Side-chain swaps in a minibinder against a CENP-V/GFA domain protein

Target, a CENP-V/GFA domain-containing protein from Nitrobacteraceae: MNSVQPVLPMTGGCSCGAIRYEISSFPLLLYTCNCTDCQTASGSAFALNMPVATKDFHLLKGEPKGWRRPSPTGADVTSWFCRDCGGRIYGERAGRPESINIRAGTLDETRWLNPAAHMFMRSAQAWIQPAANAECHEIGPSDFRPLAEKWRAMWPEFFPQT

Starting design: KMRRRLRRDDLSDDDYMMEMMERVRKKARNGGSRESIYRALSMYMLLENLSDLIQELRFAKERKDGEGNEERIRQLEEEIREVEEKLEAFAA

Predicted complex (target, then binder):
Amino acid sequence: MNSVQPVLPMTGGCSCGAIRYEISSFPLLLYTCNCTDCQTASGSAFALNMPVATKDFHLLKGEPKGWRRPSPTGADVTSWFCRDCGGRIYGERAGRPESINIRAGTLDETRWLNPAAHMFMRSAQAWIQPAANAECHEIGPSDFRPLAEKWRAMWPEFFPQT
Amino acid sequence: KMRRRLRRDDLSDDDYMMEMMERVRKKARNGGSRESIYRALSMYMLLENLSDLIQELRFAKERKDGEGNEERIRQLEEEIREVEEKLEAFAA
Repeated sequence: MNSVQPVLPMTGGCSCGAIRYEISSFPLLLYTCNCTDCQTASGSAFALNMPVATKDFHLLKGEPKGWRRPSPTGADVTSWFCRDCGGRIYGERAGRPESINIRAGTLDETRWLNPAAHMFMRSAQAWIQPAANAECHEIGPSDFRPLAEKWRAMWPEFFPQT
Repeated sequence: KMRRRLRRDDLSDDDYMMEMMERVRKKARNGGSRESIYRALSMYMLLENLSDLIQELRFAKERKDGEGNEERIRQLEEEIREVEEKLEAFAA
């Protein structure tokens, strides 16, 4: 048994404990976005994006507060925060989206997190140096399906074989 | 439904991106299968690419640095067309 391996359901929440959630299926993908909007919105070097099927995300405790943030990309996204401590939990596009973007750092166990790709590297902070064989994009990929295949190959125990 | 071709030079950059975002949102709806979710994520990433390229084109056109800038403009316009074609291909 590897103590750094993820376990379903995955649990997480804000730092104060007022928001708790679980995810009943393995994430669809994990990637960094190094665009300047993501740097500003995270207050950090990049956003660590973890798309999850909406139907498999379950709030266990608390009611987050939503804020629609302005975006230079024109994306129509609501960010959901803990009302009490301000922790950002997930992002959600308008219109009942079938996936949401979890802030991966809010998981209780984060040591298994290993991004499949790094995006918007043309604006990445200069100290960011992914591994030599890491998949890097100057902007975003035009098709997520090859990246999804790579992600599934990294985690075969969580995805059925074809 | 009648498919309308959106022309970028008919609108401001902000109005164009808003219209493109709305078209993607309408077409990204699906039945929740893993494959259809990845298709929707791809469409939204293409929107993010388009917005980034349009902003870069605006910067390139505002510079007065000479011939290297003209090649950059040409490259950006070609990349924009490629993204627009891929977005259009998601139309049914």

The starting design, a 92-residue minibinder, lay with its second helix across the target. On that helix, I37 and Y38 met target L28, L41 and M45 met target F144, and E48 and D52 formed salt bridges with target R93 and R122. The first and third helices added flanking contacts. All structures and binding outcomes here were computed, and none came from an assay.

Each step applied swaps to the template, the best design so far. Swapped residues are always the binder's.

1. R29P/N30G/S33G/Y44G altered three loop positions and one in helix 2. R29 had hydrogen-bonded to the backbone of target G95 and Y44 had rested against target R93, while N30 and S33 had no stable partners. The predicted hold on the target was neither tighter nor looser, and the template was kept. Both contacts disappeared, and G30 and G44 only grazed target E98 and R96. New contacts, from binder M17 to target T73 and binder I37 to target A53, may have compensated.

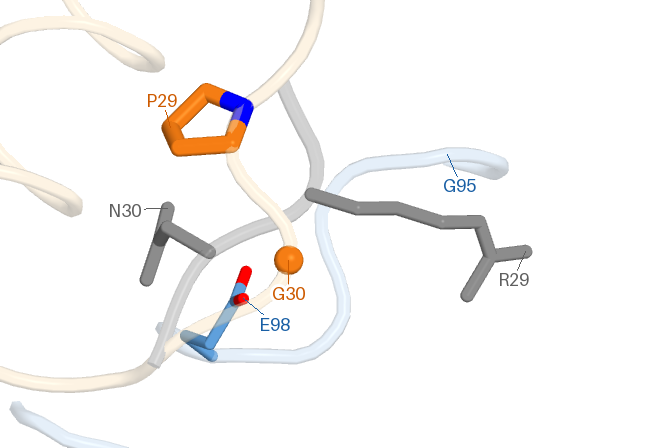
R29P and N30G near target G95 and E98, with old side chains gray, new ones orange and target residues blue. The close-ups each come from a single predicted structure, whose polar contacts are dashed; the description keeps to bonds found in a majority of the models.

2. N30Y/I37Y/S42Y/E56Y introduced four tyrosines. I37 had touched target L28 and E98, S42 had hydrogen-bonded to the backbone of target F144, E56 had brushed target R122, and N30 had been free. The model suggested that the set severely hindered recognition. The binder could not be placed reliably, possibly because rings at 37 and 42 crowded the contact face.

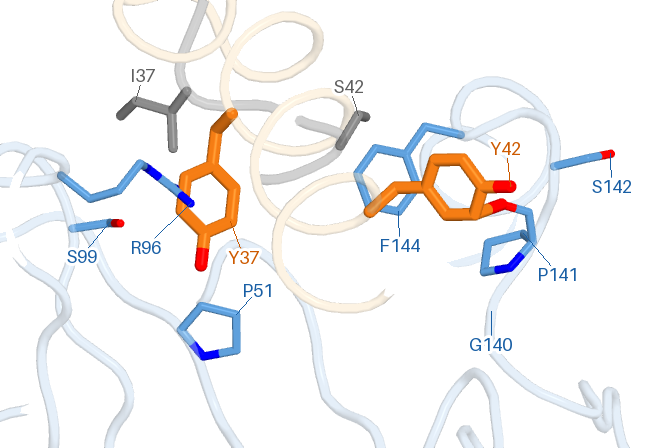
I37Y and S42Y with target P51, R96, S99 and G140 to F144.

3. R29A/I37K/Y44L/E56Q replaced residues that had contacted target G95, L28/E98, R93 and, faintly, R122, respectively. Predicted binding dropped steeply, and no dependable complex emerged. Since step 1 had tolerated losing R29 and Y44, I37K was a plausible cause, as it put a charge beside the nonpolar target L28.

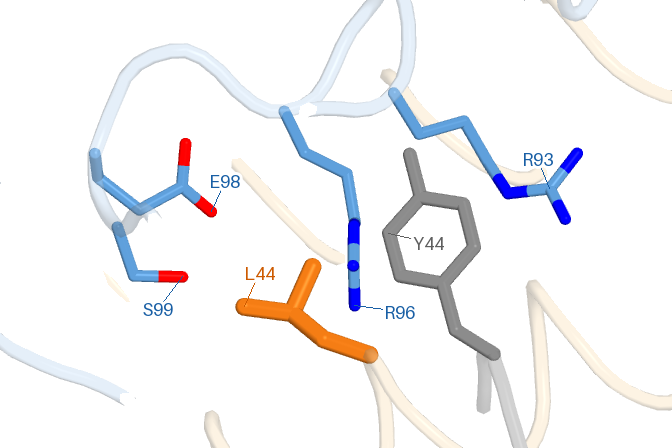
Y44L with target R93, R96, E98 and S99.

4. G32L/E35Y/Y44M/K86E reached from the loop to helix 3. The backbone of G32 had hydrogen-bonded to target E98, E35 had skimmed target R145, Y44 had met target R93, and K86 had met target S142. Modelled binding deteriorated greatly, leaving the binder's position uncertain. The loop may have needed glycine's flexibility, though no swap was isolated.

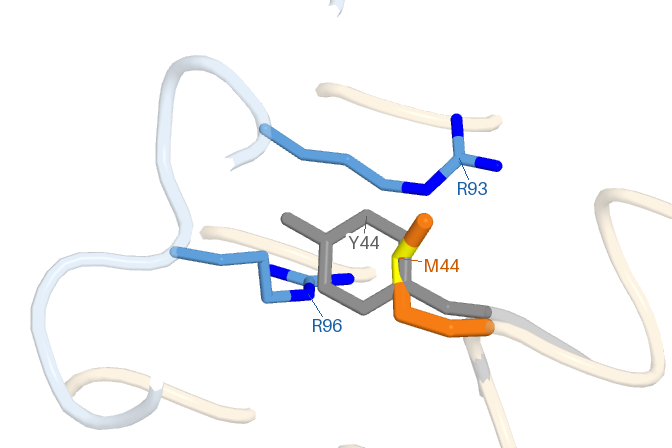
Y44M with target R93 and R96.

5. L46Y/L53Y enlarged two helix 2 leucines that had lain against target S142 and I139, respectively. The predicted hold became far looser, with no trustworthy placement. The bulkier, more polar tyrosines may have fitted poorly against this target loop or disturbed the binder's own packing.

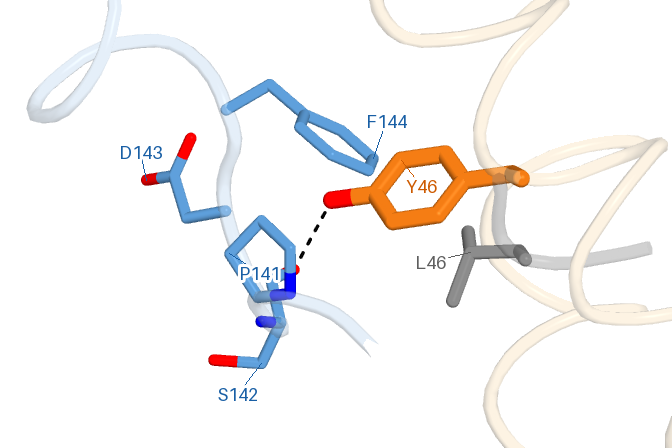
L46Y with target P141, S142, D143 and F144.

6. M21F/S51E changed M21 in helix 1, which had touched target D76, and S51 in helix 2, which had touched target T73 and hydrogen-bonded to the backbone of target P72. The model suggested that the pair hindered recognition. F21 met target A75, while E51 kept T73 but lost the hydrogen bond. Binder R25 also lost its salt bridge to target D76. Glutamate may have been too long for serine's close approach to the target loop.

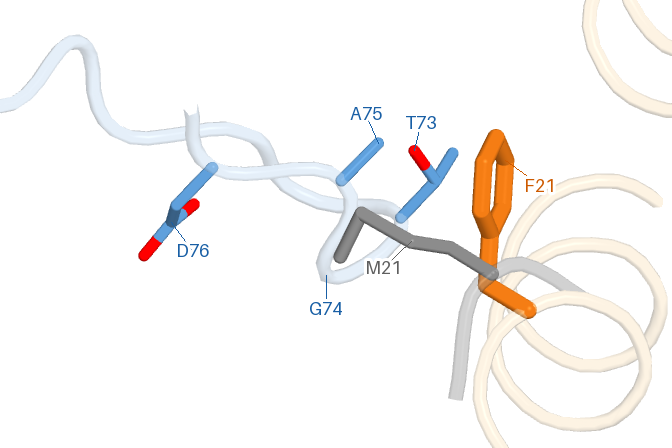
M21F with target T73, G74, A75 and D76.

7. G31N/L46Q replaced a loop glycine that had just reached target E98 and the leucine beside target S142. Binding fell sharply, per the model, and the complex was poorly defined. This second setback involving L46 hinted that leucine suited the position, although losing the glycine could also have strained the loop.

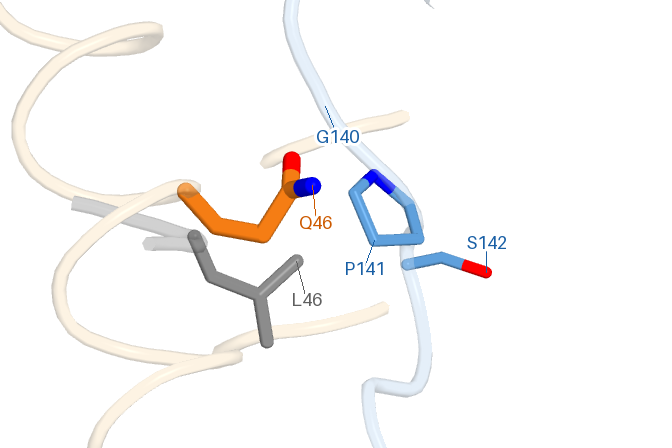
L46Q with target G140, P141 and S142.

8. S42F/Y44F/E48D/L53M lay entirely in helix 2. S42 had bonded to the backbone of target F144, Y44 and E48 had engaged target R93, E48 had also touched target T73, and L53 had touched target I139. Computed binding deteriorated markedly. The binder shifted, with F42 against target L29, M119, P141, F144 and L147, while binder M45 lost target G140, P141 and F144. F44 and D48 retained target R93, and M53 met target R122. The ring at 42 probably displaced M45, at the further cost of serine's hydrogen bond.

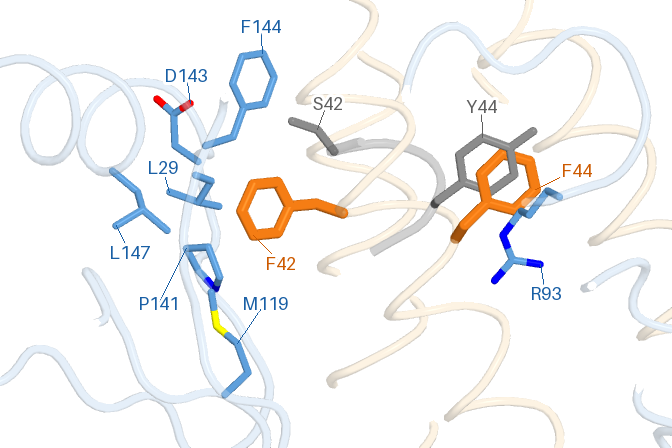
S42F and Y44F with target L29, R93, M119, P141, F144 and L147.

9. Y44G/S51E/K86Q/A89G replaced the partners of target R93, P72/T73 and S142, along with the noncontacting A89 in helix 3. The predicted hold was much looser. E51 hydrogen-bonded to target S71 and T73 and paired with target R93, but binder D52 lost its salt bridge to target R122 and binder I37 lost target L28. G44 and G89 had no stable partners, and Q86 scarcely reached target S142. As in step 6, glutamate at 51 may have unsettled the helix's seating.

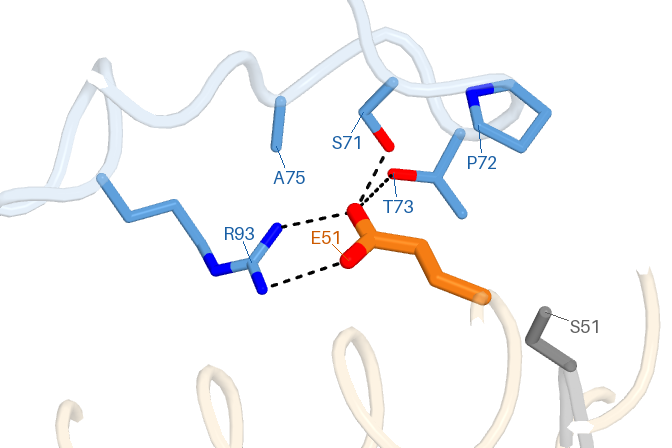
S51E with target S71, P72, T73, A75 and R93.

10. R34E/M45L/E56N/K86F included two broadly engaged helix 2 residues. R34 had touched target L28 and F159 near the like-charged R152, and M45 had spanned target M119, F120, G140, P141 and F144. E56 and K86 had bordered target R122 and S142. The model suggested severely hindered recognition and gave no reliable placement. Any relief of charge repulsion was insufficient, perhaps because branched leucine could not match methionine's reach.

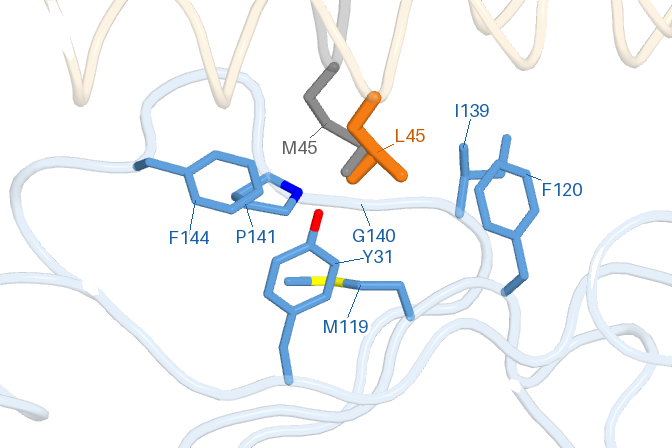
M45L with target Y31, M119, F120, I139, G140, P141 and F144.

11. G32N/Y38M changed the loop glycine bonded to target E98 and the helix 2 tyrosine that had touched target L28 and A148 while hydrogen-bonding to the L28 backbone. Predicted binding dropped heavily. N32 met target K55 instead of E98, and M38 kept both nonpolar contacts but lacked the bonding hydroxyl. Losing these hydrogen bonds probably loosened this end of the interface.

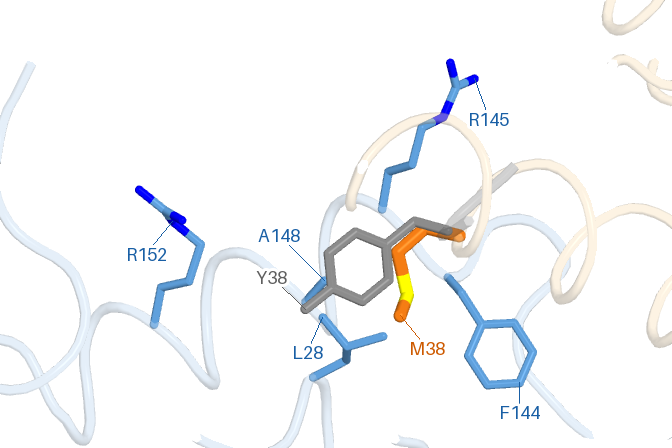
Y38M with target L28, F144, R145, A148 and R152.

12. R34W/E79K replaced the arginine lying against target L28 and F159 and a helix 3 glutamate marginally touching target R122. Modelled binding deteriorated substantially. W34 only brushed target R152, K79 had no stable partner, and binder L41 lost target P51. Together with step 10, this suggested that arginine's long, flexible chain offered packing worth more than its charge cost.

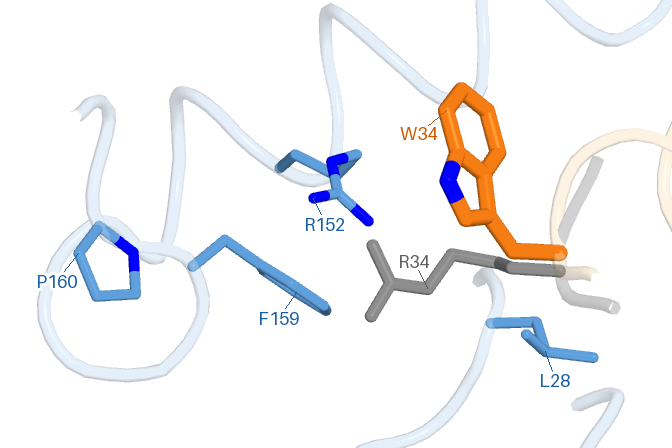
R34W with target L28, R152, F159 and P160.

13. L41M/F90H changed the helix 2 leucine against target P51 and F144 and a helix 3 phenylalanine with no stable target contact. The predicted hold became tighter, and this design became the template. M41 kept both partners, while H90 hydrogen-bonded to the backbone of target S142 and touched D143. Binder M17 and Y44 gained target T73 and R96, and binder M21 and R25 left target D76. Histidine's polar ring plausibly added an anchor and methionine may have fitted more flexibly, but their contributions were not separated.

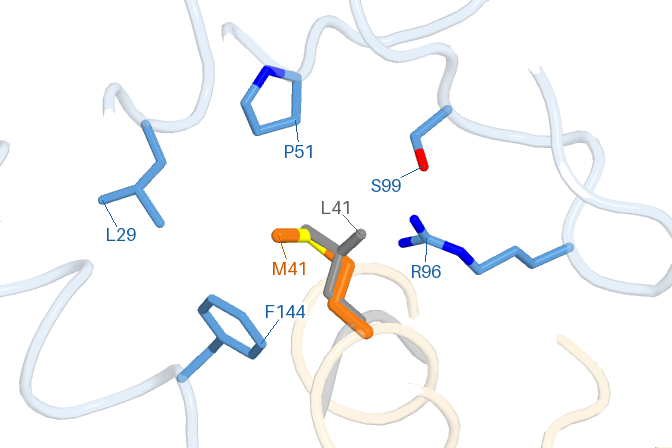
L41M with target L29, P51, R96, S99 and F144.

14. E35K/Y44R put positive charges in helix 2, where E35 had skimmed target R145 and Y44 had lain against target R93 and R96. The model suggested that the pair greatly hindered recognition, and the binding position became uncertain. Repulsion from these arginines was a likely reason, since uncharged glycine at 44 had been tolerated in step 1.

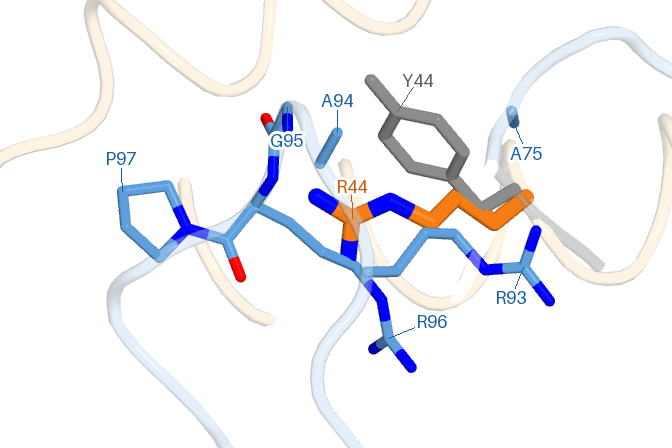
Y44R, laid onto the template's pose, with target A75 and R93 to P97.

15. M17Q/M41Y/L46A/K86R altered all three helices, replacing the partners of target T73, P51/F144 and, for both 46 and 86, S142. Binding fell steeply, per the model, with no credible placement. Tyrosine may have overfilled a site that accepted leucine and methionine, while alanine removed most of the side chain at 46.

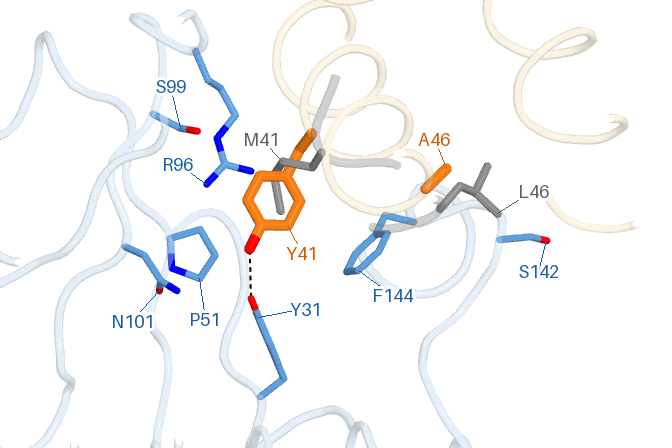
M41Y and L46A with target Y31, P51, R96, S99, N101, S142 and F144.

16. M18K/M21F/E48M/E85R changed M21, by then against target A75, and E48, which had formed a salt bridge with target R93. M18 in helix 1 and E85 in helix 3 had no stable target contacts. Predicted binding improved, and these swaps were carried forward. F21 covered target G74 and A75, M48 met target F120, and K18 and R85 stayed free. Binder R25, I37 and A40 gained target G95, S99 and R96, while binder M45 lost target F120 and binder N49 lost target G140. Nonpolar contact may have outweighed the lost salt bridge. M21F had also accompanied the decline in step 6, so it could not be credited alone.

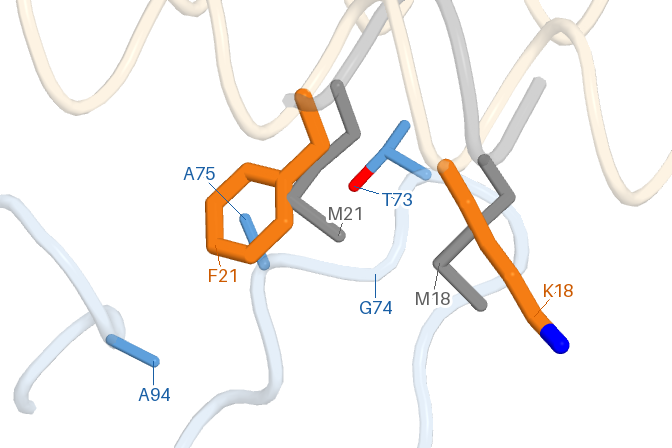
M21F and M18K with target T73, G74, A75 and A94.

The best design came from step 16 and carried M18K/M21F/L41M/E48M/E85R/F90H. Its interface was modelled with confidence, and its predicted binding was far better than that of the start.

Final design: KMRRRLRRDDLSDDDYMKEMFERVRKKARNGGSRESIYRAMSMYMLLMNLSDLIQELRFAKERKDGEGNEERIRQLEEEIREVERKLEAHAA

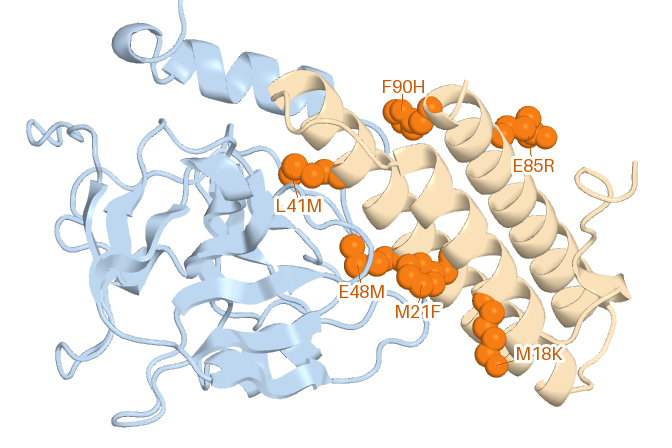
The final complex, with the target pale blue, the binder pale orange and side chains that differ from the start as orange spheres.

Because swaps always came in groups, the preferences at individual positions remained inferences. The predictions favored a helix 2 face of flexible nonpolar side chains: M41 against target P51 and F144, M45 along target I139 to P141 and F144, and M48 against target F120, flanked by I37 at target L28 and L46 at target S142. They also favored hydrogen bonds to the target backbone, from binder Y38 to L28, from the small binder S42 to F144, and from binder H90 to S142. Around this core, binder R34 lay against target L28 and F159, binder F21 covered target G74 and A75, and the acidic binder residues E35 and D52 paired with target R152 and R122. Binder Y44 sat against target R93 and R96, although one design managed without it.

The predictions disfavored designs with aromatic rings at binder positions 37, 41, 42 or 46, added positive charge at 35, 37 or 44, or glutamate at 51. Designs that replaced binder R34, Y38, M45, L46, K86 or the loop glycines G31 and G32 also fared poorly in the model.